Side-chain variants of a minibinder against the rice AKT2 KHA domain

The starting design is a helical minibinder of 92 residues that lays its first and fourth helices against the KHA domain of the potassium channel AKT2 from Oryza sativa subsp. japonica. All structures here, and every gain, loss or lack of effect, are computed rather than measured.

Target sequence: RVSIYRGHPFVRNRSSEAGKLINLPGTMEEFRIIIEEKLKVDARKTLIMNDEGAEIDSIDVIRDNDKLFIVTEEHMTAVASMDSVSGS

Starting design: NSNLKLNGMSSVDFIRAMERLYPIMQRERKNGSLSAADLREQRRTLRALIRGVARGPDRRRLLRELERAGNTARGLKAVRREVFRFLLEALQ

Computed backbone of the complex, before any changes:
């Protein structure tokens, strides 16, 4: 079993949502379906990371009790606003 | 009539580029400076972002500004802020 989280493992204040515990499926395609169902995101437009910031693109490298972070475009545009648009 | 749409850059490529910039921005904020390696990586990543998010005259202008910035911390930060402003206006 693994925990999945919506957000980047290191970008500020992404921890407002509790993780979701799931049984790891046998394929990445099945995993993407679970991600879409549980986190309500388009899994084709996400990057999967572990808690060290490494990209995960194969089901075979995921271990029991791993924490996996599902990163979206919207999360990264928040980074852009942190570098500051003056006068906002 | 949107000013911006990702041009040949997938959502995943965009996330990867931003993920490369974030730790550089954090080190800059904490240390007040960047290593030569960080400056080169920032420049490379900004080029990819400009090519993926800007078109026509904006793309040419931003690439020229990047060339003028070289690998200087001040120049690259200025270009980064302009690229981010471009992104925020387009992607919201």
């Amino acid at each position: 079993r693994v925990s999945i989280y919506r957000g980047h493992p290191f970008v500020r204040n992404r921890s407002s949502e509790a993780g979701k515990l799931i049984n790891l499926p046998g394929t990445m395609e099945e995993f993407r379906i679970i991600i879409e169902e549980k986190l309500k995101v388009d899994a084709r437009k996400t990057l999967i990371m572990n808690d060290e910031g490494a990209e995960i693109d194969s089901i075979d490298v995921i271990r029991d009790n791993d924490k996996l972070f599902i990163v979206t475009e919207e999360h990264m545009t928040a980074v852009a606003s942190m570098d500051s648009v003056s006068g906002s | 009539n949107s000013n911006l749409k990702l041009n040949g850059m997938s959502s995943v490529d965009f996330i990867r580029a931003m993920e490369r910039l974030y730790p550089i921005m954090q080190r800059e904020r904490k240390n007040g400076s960047l290593s030569a390696a960080d400056l080169r990586e920032q420049r490379r990543t900004l080029r990819a972002l400009i090519r993926g998010v800007a078109r026509g005259p904006d793309r040419r202008r931003l690439l020229r500004e990047l060339e003028r910035a070289g690998n200087t911390a001040r120049g690259l930060k200025a270009v980064r802020r302009e690229v981010f402003r471009f992104l925020l206006e387009a992607l919201q």

On binder helix 1, Phe14, Ile15, Met18 and Tyr22 cover a largely nonpolar target surface that includes Leu47, Val71, Met76 and Val79. Binder Ser11 hydrogen-bonds to target Glu73, and binder Arg16 forms a salt bridge with target Glu55. Helix 4 follows the target from Thr77 to Asp83, using binder Arg80, Arg81, Phe84, Leu88 and Leu91. Each design is built from, and compared with, the best one so far, called the current lead.

The first design carries L87V+L88R on helix 4, and the modelled interaction gets stronger. Binder Leu87 has no lasting contact with the target, whereas Val87 rests against target Ala80. Arg88 keeps the leucine's packing on target Ala80 and Ser81 and adds a hydrogen bond to the Ala80 backbone, as its long stem and polar tip allow. Either mutation could supply the gain, and both pass into the current lead.

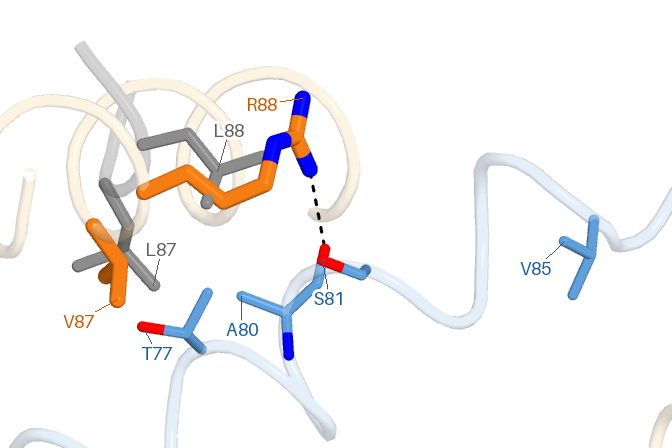
L87V+L88R beside target Thr77, Ala80, Ser81 and Val85, with old side chains in gray, new ones in orange and target residues in blue. Dashes in these pictures mark polar contacts in a single prediction; the text counts only contacts that most of the models share.

F14H+R81Y is predicted to be severely damaging. In the current lead, binder Phe14 lies against target Glu73 and Met76, and binder Arg81 against target Asp83. The variant cannot be placed reliably on the target, so its contacts are unknown. A more polar ring beside the methionine and the loss of positive charge near the aspartate are both plausible causes.

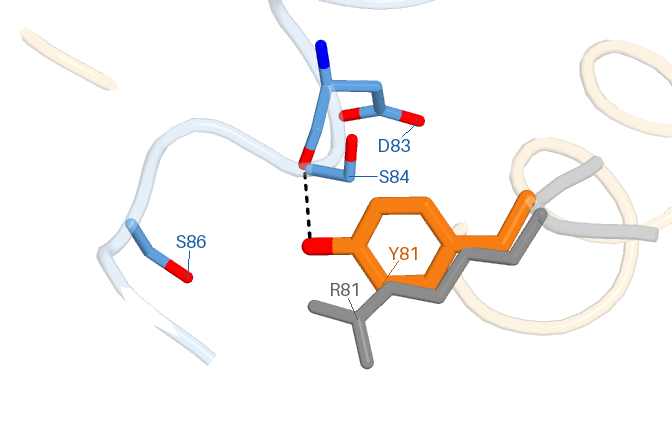
The R81Y mutation with target Asp83, Ser84 and Ser86.

With R88S, the modelled interaction becomes much weaker. The short serine only grazes target Ala80, giving up the arginine's backbone hydrogen bond and its packing on target Ser81. Binder Val87 also loses its contact with target Ala80, which suggests that a long side chain at position 88 helps seat this part of helix 4.

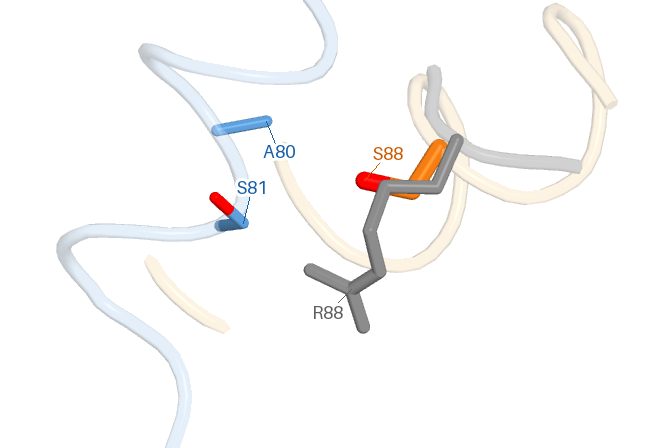
R88S next to target Ala80 and Ser81.

L63M is predicted to be tolerated, with no real gain or loss. This position on binder helix 3 makes no persistent target contact as either leucine or methionine. Hydrogen bonds appear elsewhere, from binder Arg29 to the backbone of target Ser88 and from binder Arg88 to target Ser84, but bring no evident benefit. The current lead keeps Leu63.

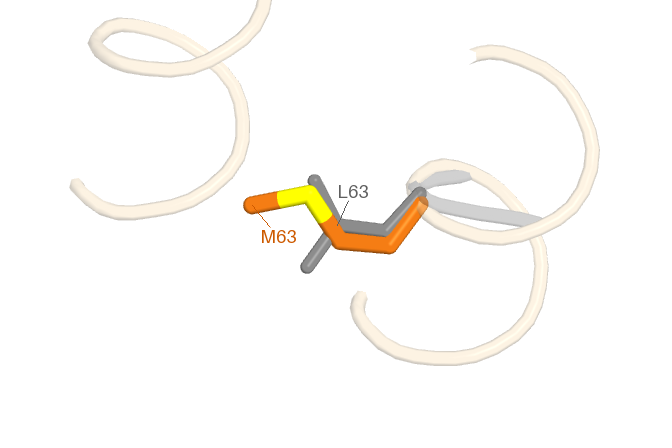
L63M, with no target residue near enough to be drawn.

The calculation strongly disfavors I15H+K77Y. Binder Ile15 sits among target Thr46, Leu47, Val71, Thr72, Glu73 and Met76, while binder Lys77 merely brushes target Asp83. With both replaced, the model finds no dependable binding arrangement. Putting a polar ring into the isoleucine's largely nonpolar site seems the likelier cause, although the pair does not separate the effects.

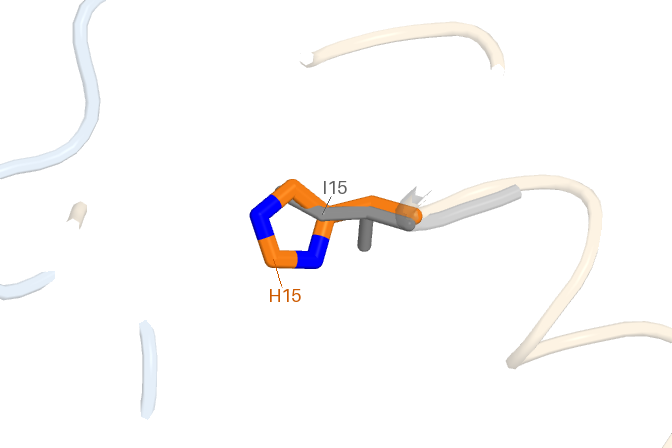
I15H with the old binder superimposed on the new pose and no target residue close enough to show.

F84M leaves the modelled interaction about as strong as before. Binder Phe84 touches target Ala80 and Asp83, and the methionine retains only Ala80, while the binder's N-terminus picks up contacts with target Glu73 and Glu74. A flexible nonpolar side chain can apparently stand in for the ring, but the mutation is not carried forward.

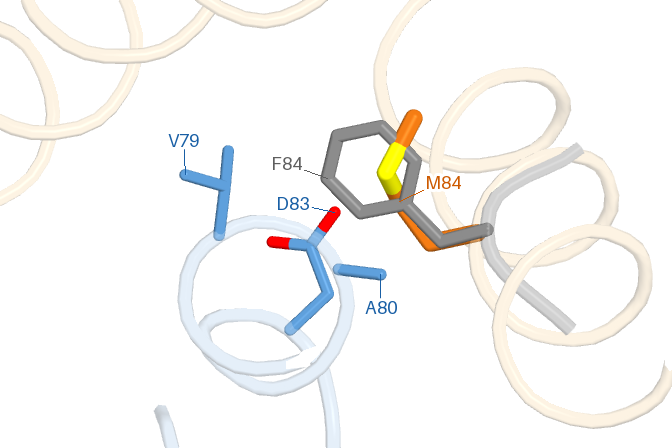
F84M alongside target Val79, Ala80 and Asp83.

E19L, on helix 1, is predicted to be advantageous. Binder Glu19 hydrogen-bonds to target His8 and lies against both His8 and Met49. Leucine gives up the hydrogen bond, keeps the packing and also reaches target Met76. A site flanked by methionines probably suits a hydrocarbon better than a carboxylate, which is costly to withdraw from water. Elsewhere, binder Phe84 gains target Val79 and binder Arg16 leaves target Leu47. Leu19 joins the current lead.

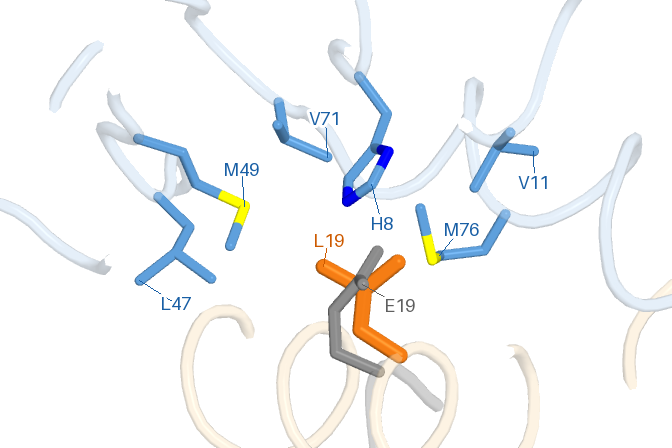
E19L among target His8, Val11, Leu47, Met49, Val71 and Met76.

The calculation is indifferent to N7L+L63M. Neither the loop position 7 nor the helix 3 position 63 engages the target steadily, before or after mutation. Packing appears elsewhere, including binder Ile15 on target Thr46 and binder Arg16 on target Leu47, without shifting the outcome. Neither mutation is kept.

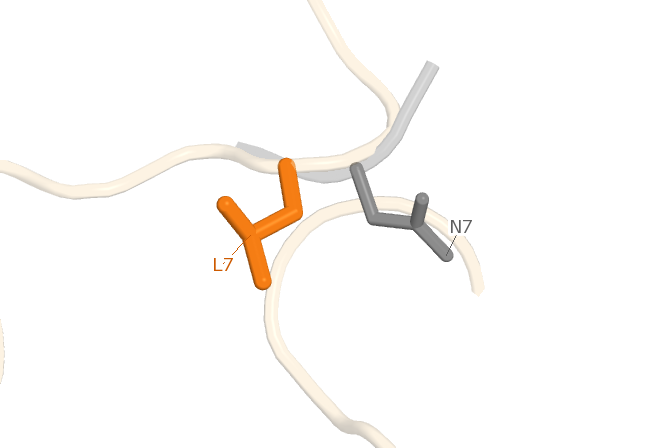
The N7L mutation, with no target residue within drawing range.

V12P makes the modelled interaction slightly stronger. Binder Val12 only skims target Arg44, Thr46 and Leu47, whereas proline settles against Leu47. Binder Ile15 also gains target Thr46, and binder Arg16 returns to target Leu47. Proline disrupts the middle of a helix but is often accepted near its start, where it may steady helix 1 against the target. The current lead takes on Pro12.

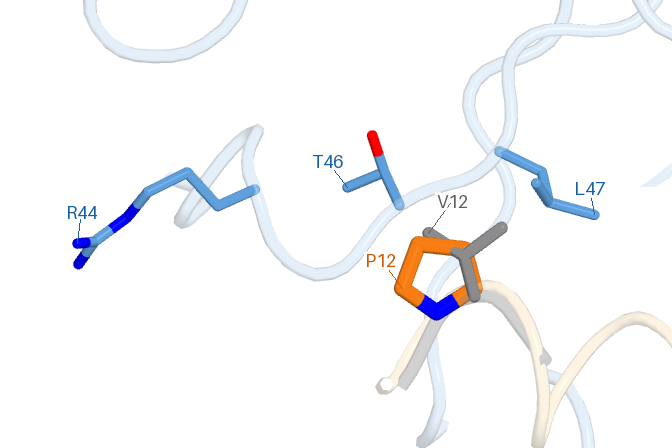
V12P near target Arg44, Thr46 and Leu47.

P57E is predicted to be neutral. Neither proline nor glutamate at this helix 3 position holds a contact with the target. Binder Asn1 and Ser2 form hydrogen bonds to target Glu74 and Glu73, respectively, but these probably reflect a mobile chain end. The current lead is unchanged.

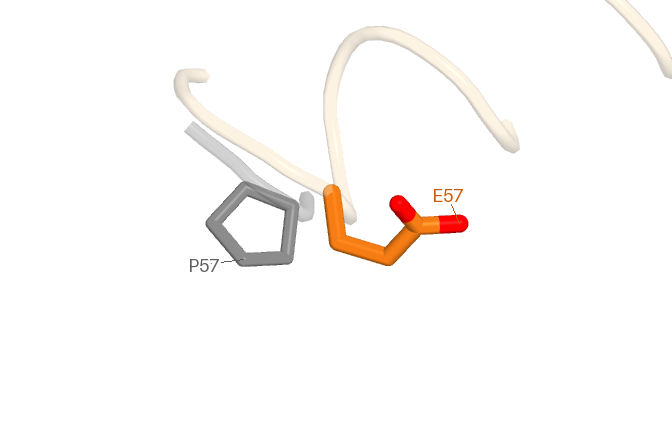
P57E, too far from the target for any of its residues to appear.

Y22F+M25F is disfavored by the calculation. Binder Phe22 keeps the tyrosine's contacts with target Val11, Val79 and Met82, and Phe25 extends the methionine's contact with target Met82 to Val79 and Asp83. On helix 4, Arg81 forms a salt bridge with target Asp83, but Phe84 loses target Val79 and Val87 loses target Ala80. The new ring at position 25 may crowd that helix, though a cost from removing the tyrosine hydroxyl cannot be excluded.

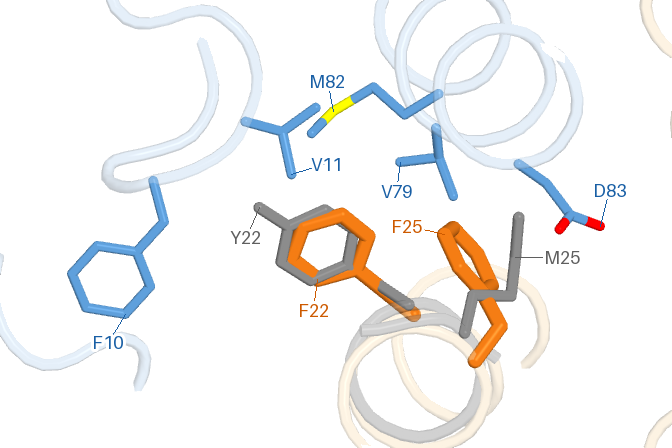
Y22F+M25F with target Phe10, Val11, Val79, Met82 and Asp83.

V87M weakens the modelled interaction greatly. Binder Val87 fits against target Ala80, which the methionine hardly touches, and other packing is disturbed, including binder Phe84 on target Val79 and binder Ile15 on target Glu73. Since the original leucine also makes no stable contact here, the position appears to suit a compact side chain better than a longer one.

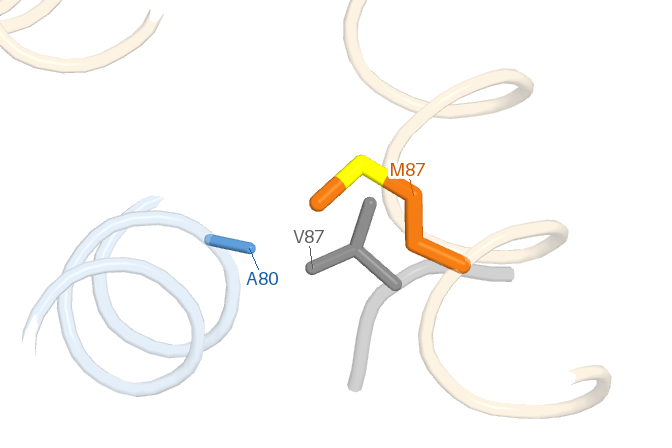
V87M opposite target Ala80.

F84K+L91F is predicted to be damaging. Binder Lys84 stays against target Ala80 and Asp83 and forms a salt bridge with the aspartate, but lacks the ring's contact with target Val79. Binder Phe91 spreads over target Glu73, Glu74 and Thr77, where leucine meets only Glu73. These additions evidently fail to offset the losses, which include binder Arg88 on target Ser81.

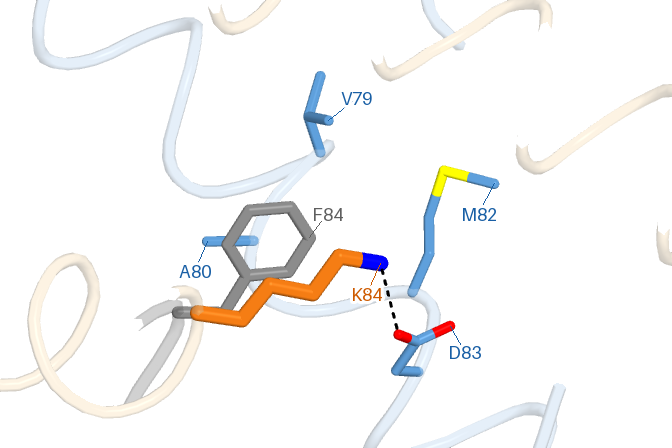
The F84K mutation of the F84K+L91F design, with target Val79, Ala80, Met82 and Asp83.

With F84K alone, the modelled interaction again gets weaker, so this mutation could account for the preceding result. Lysine keeps target Ala80 and hydrogen-bonds to the backbone of target Met82, but no longer packs against Val79 or Asp83. The salt bridge from binder Arg80 to target Asp83 also disappears. Because methionine is tolerated at position 84, the problem is more likely the added charge than the missing ring.

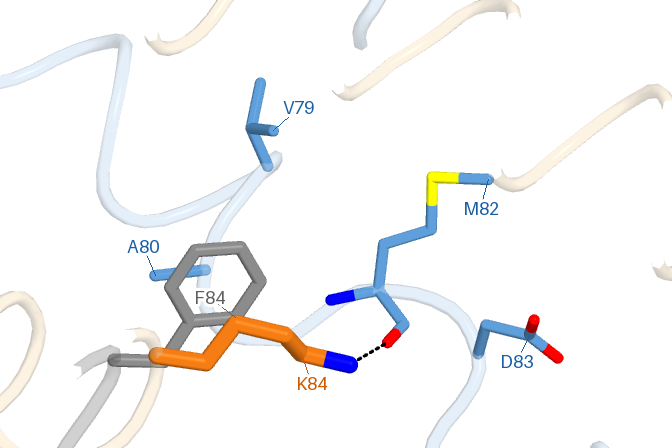
F84K on its own, beside target Val79, Ala80, Met82 and Asp83.

The calculation disfavors R88V. Like serine, valine makes only a glancing contact with target Ala80, without the arginine's backbone hydrogen bond or its packing on target Ser81. Binder Val87 again comes away from the target. A polar and a nonpolar short residue thus lose the same contacts, pointing to a need for reach.

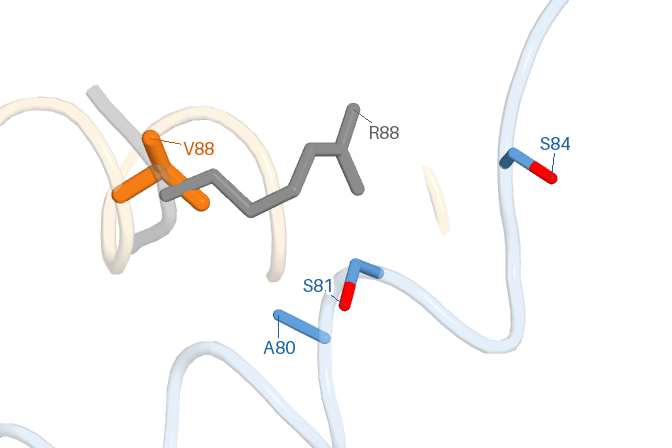
R88V near target Ala80, Ser81 and Ser84.

For I15T, the predicted effect is damaging. Threonine retains target Leu47 and Met76 but loses the isoleucine's contacts with Thr46, Val71, Thr72 and Glu73. It is branched like isoleucine, yet smaller and more polar, and probably underfills the site. This single mutation supports the need for nonpolar bulk suggested by the design containing His15.

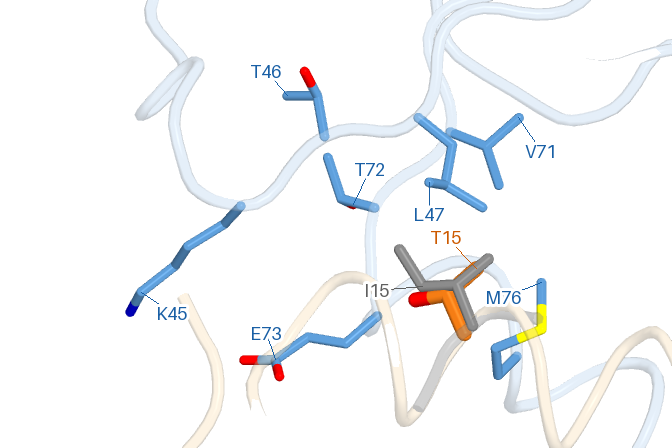
I15T surrounded by target Lys45, Thr46, Leu47, Val71, Thr72, Glu73 and Met76.

L4S+S11W gives a weaker modelled interaction. Binder Trp11 still lies against target Lys45 and Glu73 but lacks the serine's hydrogen bond to Glu73. In the binder's N-terminal loop, Ser4 loses the leucine's faint contact with that same glutamate. The lost hydrogen bond and added bulk at position 11 are a reasonable explanation, although neither mutation is tested alone.

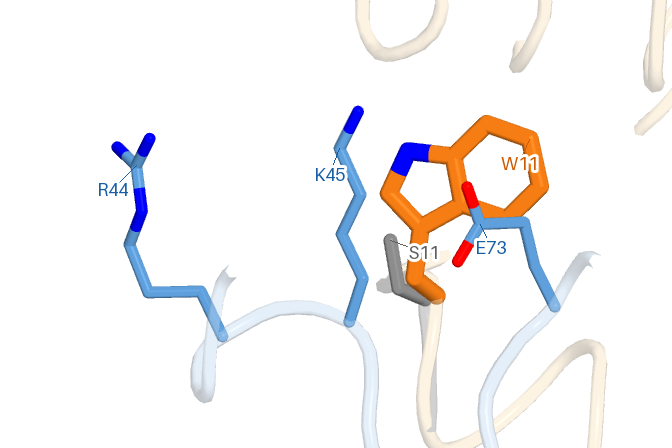
The S11W mutation with target Arg44, Lys45 and Glu73.

The best design overall carries V12P+E19L+L87V+L88R. The calculation favors it over the starting design by a wide margin, and its interface is predicted with confidence.

Final design: NSNLKLNGMSSPDFIRAMLRLYPIMQRERKNGSLSAADLREQRRTLRALIRGVARGPDRRRLLRELERAGNTARGLKAVRREVFRFVREALQ

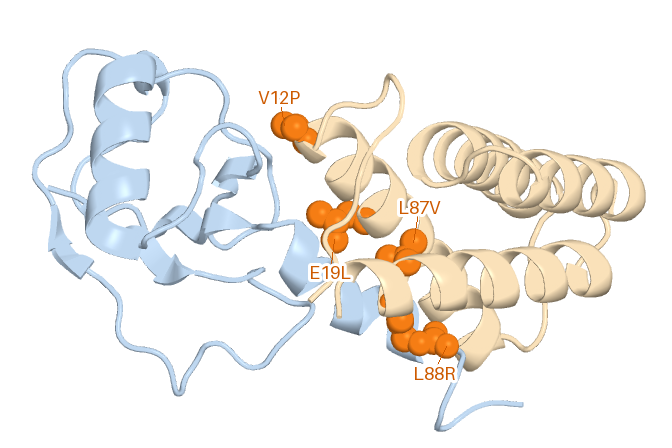
The whole final complex, with the target in pale blue, the binder in pale orange and side chains that differ from the start as orange spheres.

The predictions favor a binder that covers this target with nonpolar side chains from helices 1 and 4. On helix 1, they prefer isoleucine at position 15 for the site around target Leu47, Val71 and Met76, leucine over glutamate at 19 beside target Met49, and, slightly, proline over valine at 12. Binder Phe14, Met18, Tyr22 and Met25 extend this surface. Polar links join binder Ser11, Arg16 and Arg80 to target Glu73, Glu55 and Asp83, respectively, though none of these supporting residues is varied on its own.

On helix 4, the favored residues gather around target Ala80: a large nonpolar side chain at 84, either phenylalanine or methionine, a compact valine at 87, and an arginine at 88 that reaches the target backbone. The mutations tried at positions 7, 57 and 63, away from the interface, offer no predicted benefit. The calculations argue against polar residues at 15, lysine at 84, methionine at 87 and short side chains at 88, and against trading established packing for added contacts at the edge of the interface.